Target: Carrier domain-containing protein, from Bacteria: MDDIYSNLLIIFSKVLKDENIELLPETTADDINGWDSLTNIRILVTIESEFNIKFNADEVSELKNIGELVENIKNKLN
Starting binder, a nanobody (VHH) numbered sequentially along the chain: QVQLVESGGGLVQVGGSLRLSCVVSGSISSFYVMGWYRQAPGKRREMVADITSGGLTLYAGSVKGRFTISRDNAKKTSYLQMNNVKPEDTGVYYCRLRSLASYWGQGTQVTVSS

Backbone model:
Amino acid sequence: MDDIYSNLLIIFSKVLKDENIELLPETTADDINGWDSLTNIRILVTIESEFNIKFNADEVSELKNIGELVENIKNKLN
Amino acid sequence: QVQLVESGGGLVQVGGSLRLSCVVSGSISSFYVMGWYRQAPGKRREMVADITSGGLTLYAGSVKGRFTISRDNAKKTSYLQMNNVKPEDTGVYYCRLRSLASYWGQGTQVTVSS
């Protein structure tokens, strides 16, 4: 779990150009400055590349917070 | 148990170059993050560079364009290439590994002299 969060923190920091980001399981898009529909696409594509996984639109649109994103990634790595 | 061994520190002249290495031994996860941090006397330890297992890099603004982090996943090794060093780069440089837990090396001294 910690390694997925660590990777996500770097991905978000790089895409959003913000080194003060904190990622907790309950963190939402509203909690993170600069996370909008455009940067969301860039974040998801970067995650797919870093973990060698693919998202589909249905599963991504239903994610509410970072914790759900992490669990989705974890399930795809299995 | 996980161990981190830094090497490559020392004395370097302003404008010169130095390369730091960090070798990881022990059991670690597949998606570990390697990084370099530094601490000057009287200051907080600060991030210098991070690199994901997939090669995505993040740099502190003060070192962008001068320092390059890289890694060799087969050797579980991270490198920090320090070019065009400045006096403010002086400090103890720590390798950091973020796996299932966070680990630190013992540090290697870098001293930039004029």

Everything said here about structure or outcome is a model's prediction; none of it has been measured in an experiment.

Q: What happens with T52R + T57E in CDR2? In the parent, the binder's T52 packs against the target's I10 and hydrogen-bonds to its E50, while T57 uses its backbone to hydrogen-bond to K14.

A: The pair is computed to be strongly unfavorable, so the starting design remains the parent. The model finds no reliable pose, leaving no new contacts to read. Both edits offer a charge opposite to a nearby target residue, yet that doesn't rescue the mutant. One possible reason is that arginine is too bulky for the place threonine fills beside I10, but the two edits aren't separated here.

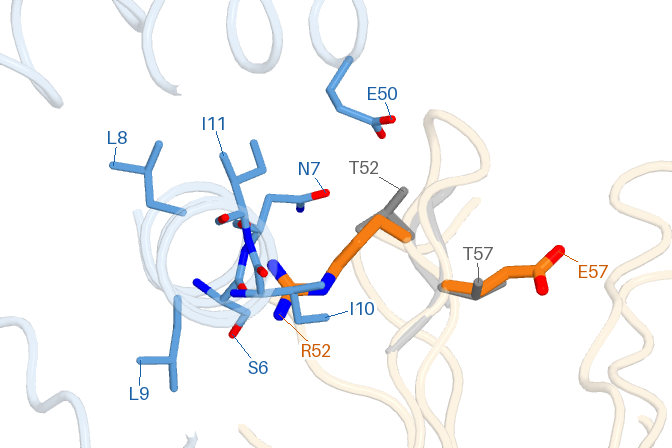
T52R + T57E laid onto the earlier design's pose, with the old side chains in gray, the new ones in orange and target residues including I10 and E50 in blue. Throughout, dashed lines are the polar contacts of just the one model drawn; the description keeps to bonds found in a majority of the models.

Q: What do G54N + G55R do, further along CDR2? G54 hydrogen-bonds to the target's E50 through its backbone, and G55 makes only marginal contact with E50.

A: This mutant is computed to be favorable and becomes the new parent. N54 now hydrogen-bonds through its side chain to the backbone of S49, in place of the old bond to E50. R55 finds no lasting partner. Nearby, L56 packs on E50, and G61 gains a backbone hydrogen bond to E19. A likely contributor is the polar side chain that asparagine brings where glycine had none, though the gain belongs to the pair.

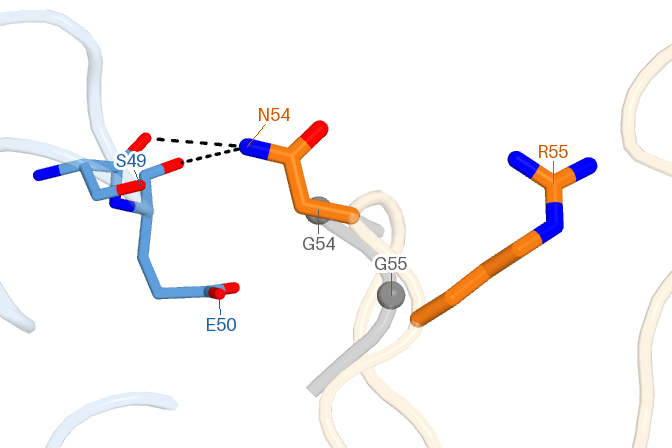
G54N + G55R beside the target's S49 and E50.

Q: How does V33P fare in CDR1? V33 packs against the target's S6, N7 and I10.

A: V33P is computed to be unfavorable, and the parent stays. P33 still covers S6, N7 and I10, so the change shows up in its neighbors. Y32 now packs on and hydrogen-bonds to D2, and F31 reaches D3. In exchange, F31 leaves L77, S29 loses its hydrogen bond to D3, and L56 no longer packs on I10. The cost probably lies in those lost contacts, not at position 33 itself.

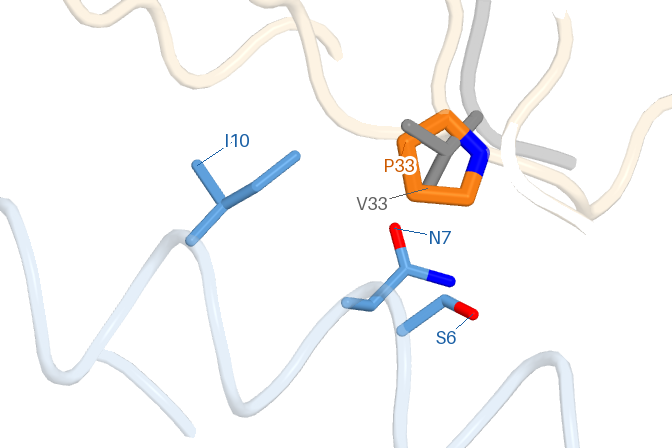
V33P beside the target's S6, N7 and I10.

Q: What about F31I + S99R, one edit in CDR1 and one in CDR3? F31 packs on the target's F51 and L77 and makes a backbone hydrogen bond to N7. S99 and D3 are joined backbone to backbone.

A: The combination is computed to be highly unfavorable, so the parent is unchanged. No trustworthy arrangement emerges, and the fate of the old contacts is unknown. Isoleucine is oily like phenylalanine but lacks its aromatic ring, which may matter next to F51. The mutant can't show how much of the damage comes from S99R.

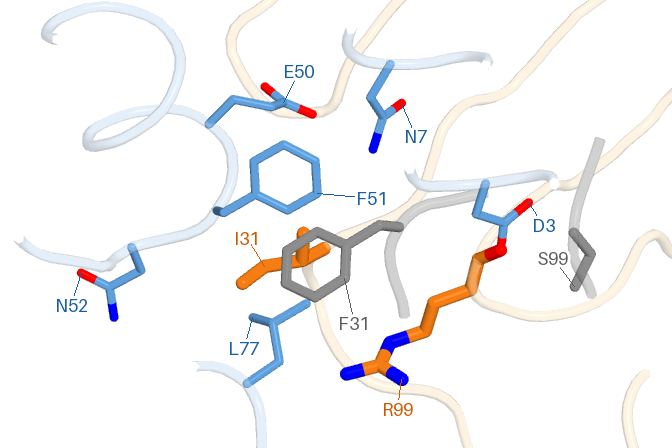
F31I + S99R, with target residues including D3, N7, F51 and L77.

Q: What does S99D do on its own? The parent's S99, in CDR3, shares a backbone-to-backbone hydrogen bond with the target's D3.

A: By prediction this single edit is strongly unfavorable, and the parent carries on. The model can't place the mutant with confidence. Charge offers a plausible reason: aspartate puts a negative group close to D3, which is also negative.

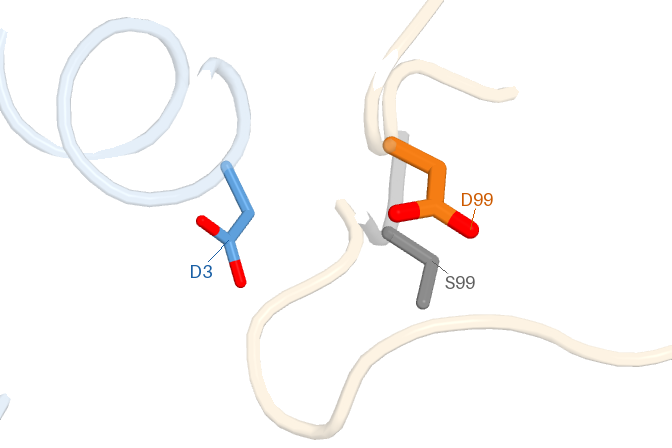
S99D beside the target's D3.

Q: Can larger aromatic residues serve at two positions at once, as in V33Y + D50F? V33 in CDR1 packs on the target's S6, N7 and I10, and D50 in CDR2 packs on I10 as well.

A: The double edit is computed to be very unfavorable, and the parent holds. Its pose is too uncertain to interpret. Both new side chains are much larger than the old ones and would sit around the same isoleucine, so crowding is a reasonable guess. Which edit hurts more is unknown.

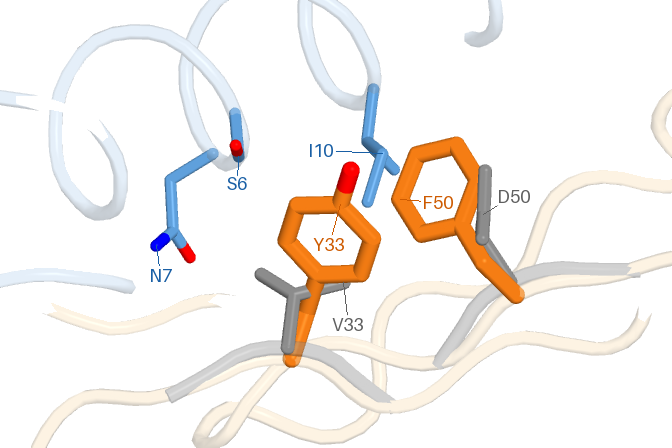
V33Y + D50F laid onto the earlier design's pose, near the target's S6, N7 and I10.

Q: What follows from F31L + A101Y? F31 has its packing on the target's F51 and L77 and its backbone hydrogen bond to N7. A101, in CDR3, only grazes D2.

A: The mutant is computed to be unfavorable by a wide margin, leaving the parent in place. Once more the predicted complex is unreliable. Leucine, like isoleucine before it, is oily but not aromatic, so the missing ring may again be part of the problem. A101Y could also contribute.

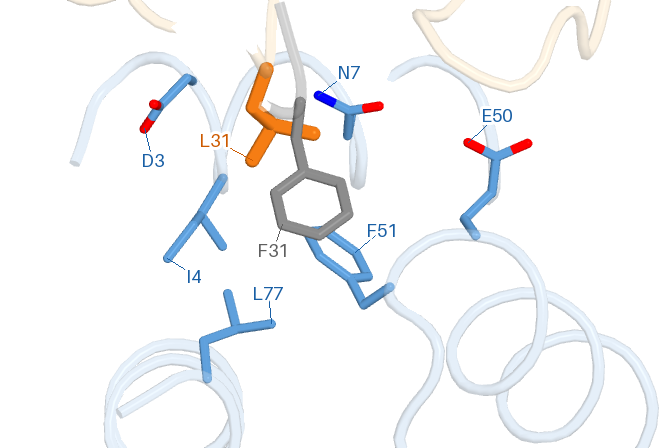
F31L, with target residues including N7, F51 and L77.

Q: And F31S alone? The same phenylalanine, with its contacts to the target's F51, L77 and N7, is now exchanged for a small polar residue.

A: F31S is computed to be strongly unfavorable in this parent, which is kept. The model offers no dependable pose. Serine is too small and polar to replace the oily packing on F51 and L77, which is the simplest explanation.

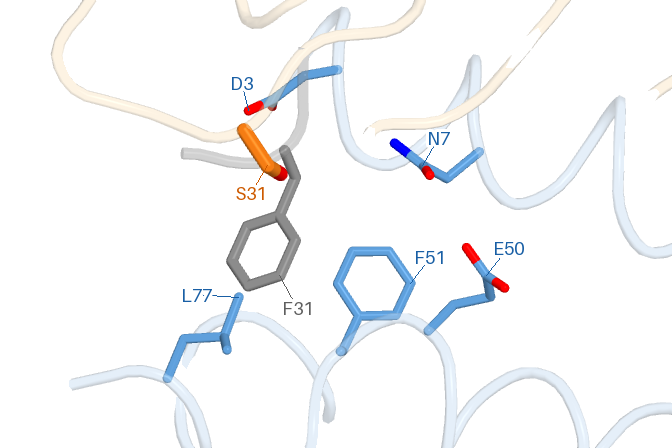
F31S laid onto the earlier design's pose, near target residues including N7, F51 and L77.

Q: What if F31S and V33P are made together? The parent still has F31 on the target's F51 and L77, with a backbone bond to N7, and V33 on S6, N7 and I10.

A: Together they are computed to be favorable, and F31S + V33P joins the new parent. S31 hydrogen-bonds to D3, packs on it, and keeps the backbone bond to N7. P33 retains all of V33's contacts. Y32 packs on D2 and D3, and T52 adds packing on E50, while S29 loses its bond to D3 and L56 its packing on I10 and E50. Each edit alone is unfavorable in the same parent, so the benefit depends on the pair. Perhaps polar contact with D3 now makes up for the lost oily packing.

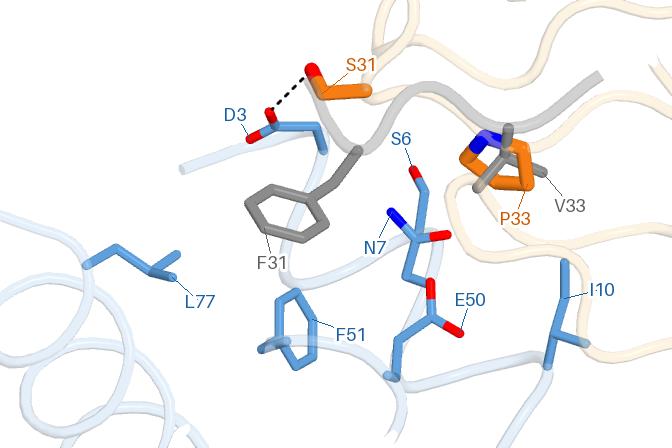
F31S + V33P, with target residues including D3, S6, N7, I10, F51 and L77.

Q: Does T57N change anything in CDR2? T57 hydrogen-bonds to the target's K14 through its backbone.

A: It does: T57N is computed to be strongly unfavorable, and the parent stands. N57 keeps the backbone bond to K14, but S53 loses its own backbone bond to E50. That loss may contribute, although the listed contacts don't fully explain so large a drop.

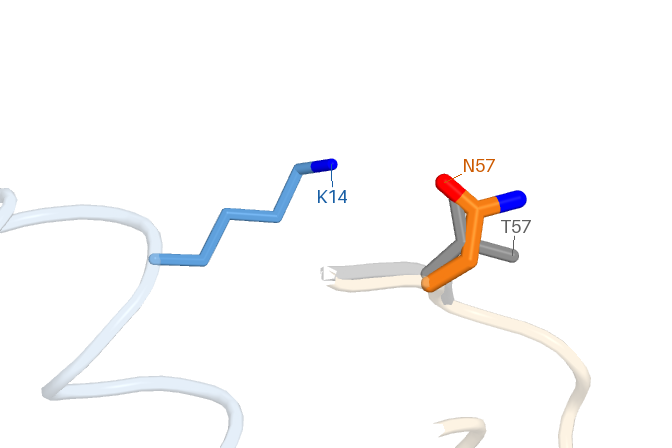
T57N beside the target's K14.

Q: How does T52H behave? In the current parent, T52 packs on the target's I10 and E50 and hydrogen-bonds to E50.

A: T52H is computed to be highly unfavorable, so nothing is carried forward. There is no pose firm enough to show what H52 touches. Histidine is larger than threonine, as arginine was, and size is the likeliest common difficulty at this position.

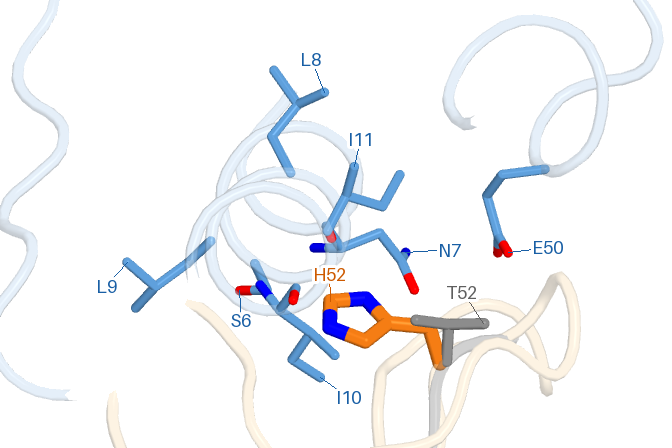
T52H laid onto the earlier design's pose, near target residues including I10 and E50.

Q: What about P33Y + L100K? P33 packs on the target's S6, N7 and I10. L100, in CDR3, packs on D2 and makes a backbone hydrogen bond to it.

A: This mutant is computed to be very unfavorable, and the parent remains. The prediction doesn't settle on one binding arrangement. Tyrosine at 33 again comes with a poor result, which fits the idea that a large ring crowds this spot. Lysine's positive charge near D2 doesn't save the design, and its own effect can't be isolated.

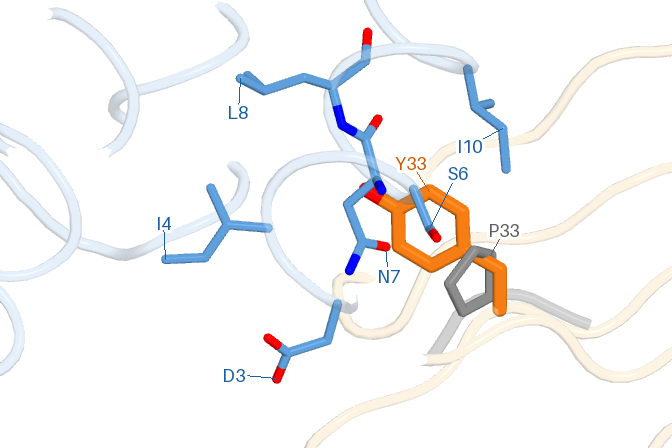
P33Y + L100K laid onto the earlier design's pose, with target residues including D3, S6, N7 and I10.

Q: Is there an effect from R98H in CDR3? R98 makes a backbone hydrogen bond to the target's S6.

A: R98H is computed to be neutral, and the parent is retained. H98 makes the same backbone bond to S6. Since the contact doesn't run through the side chain, it makes sense that this exchange matters little.

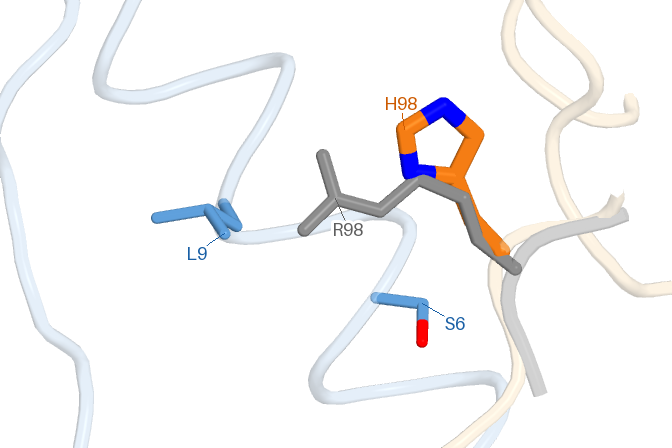
R98H beside the target's S6 and L9.

Q: What does L100M do? L100 packs on the target's D2 and hydrogen-bonds to it through the backbone.

A: No real difference is predicted: L100M is computed to be neither favorable nor unfavorable, and the parent is kept. M100 preserves both the packing and the backbone bond. One flexible, oily side chain has simply replaced another.

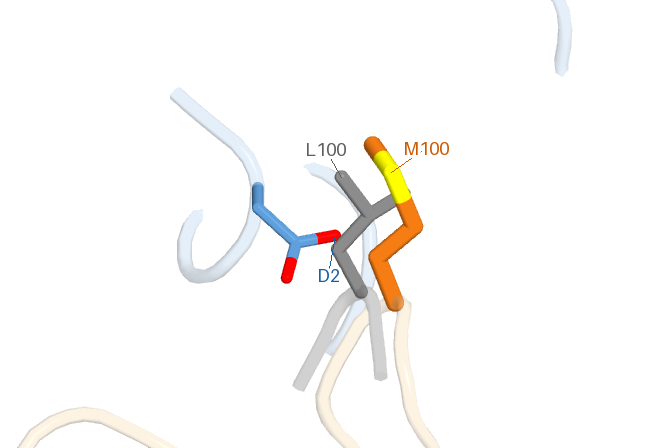
L100M beside the target's D2.

Q: And L100G, which removes that side chain altogether? The starting point is the same leucine, with its packing and backbone bond to the target's D2.

A: L100G is computed to be favorable and enters the new parent. G100 keeps the backbone bond to D2 and gives up the packing. An oily side chain against a charged aspartate probably contributed little, so losing it may cost nothing.

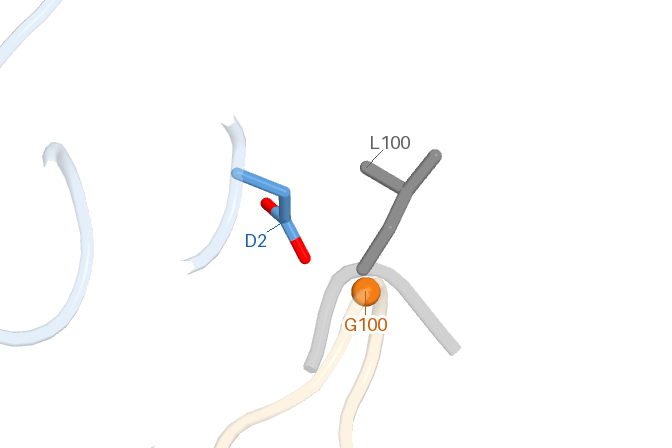
L100G beside the target's D2.

Q: What happens if N54G restores the original glycine in CDR2? N54's side chain hydrogen-bonds to the backbone of the target's S49 and E50. The residue also packs on E50 and makes a backbone bond to it.

A: N54G is computed to be about neutral, so the parent, with N54, stays. G54 keeps the backbone bond to E50, and S53 gains a hydrogen bond to N7. That new bond may offset the lost side-chain contacts. It also means the earlier gain from G54N + G55R can't be credited to N54 alone.

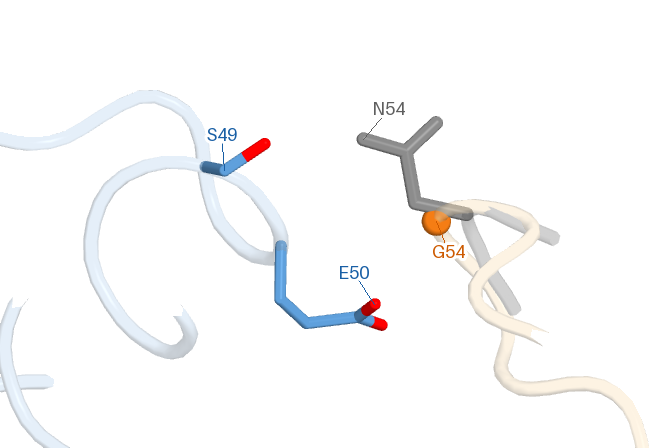
N54G beside the target's S49 and E50.

The best design overall carries F31S + V33P + G54N + G55R + L100G, and is predicted to be far better than the start, with a confident interface.
Final binder: QVQLVESGGGLVQVGGSLRLSCVVSGSISSSYPMGWYRQAPGKRREMVADITSNRLTLYAGSVKGRFTISRDNAKKTSYLQMNNVKPEDTGVYYCRLRSGASYWGQGTQVTVSS

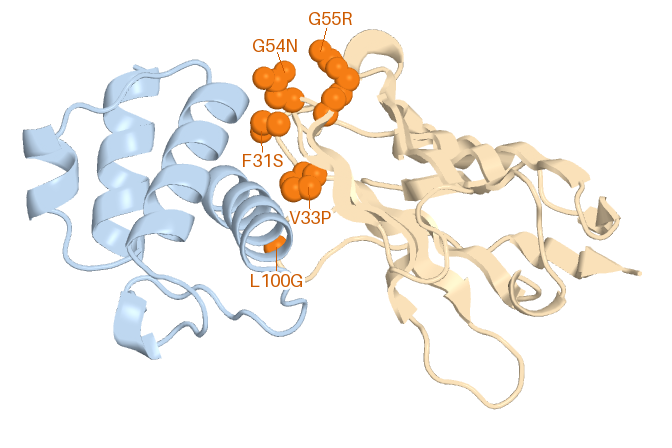
The whole final complex, with the target in pale blue, the binder in pale orange and the side chains that differ from the start as orange spheres.

What does this target want from a binder? The predictions favor a compact, mostly polar surface that meets its acidic residues D2, D3 and E50 while still covering I10.

In CDR1, position 31 works as phenylalanine beside V33, or as serine beside P33; the two positions should be changed together. Position 33 suits a compact, nonaromatic side chain over S6, N7 and I10. Tyrosine fared badly there twice, though always with a second edit.

In CDR2, T52 is best kept, because it is small enough to sit by I10 and can still bond to E50. T57 also looks worth keeping, even though its visible contact is only through the backbone. Asparagine and glycine are about equally good at 54 in the final setting. D50 is the safer choice over phenylalanine, but that edit was never tried alone.

In CDR3, positions 98 and 100 reach the target through their backbones, so their side chains have some freedom, and glycine is favored at 100. At 99, avoid adding negative charge next to D3.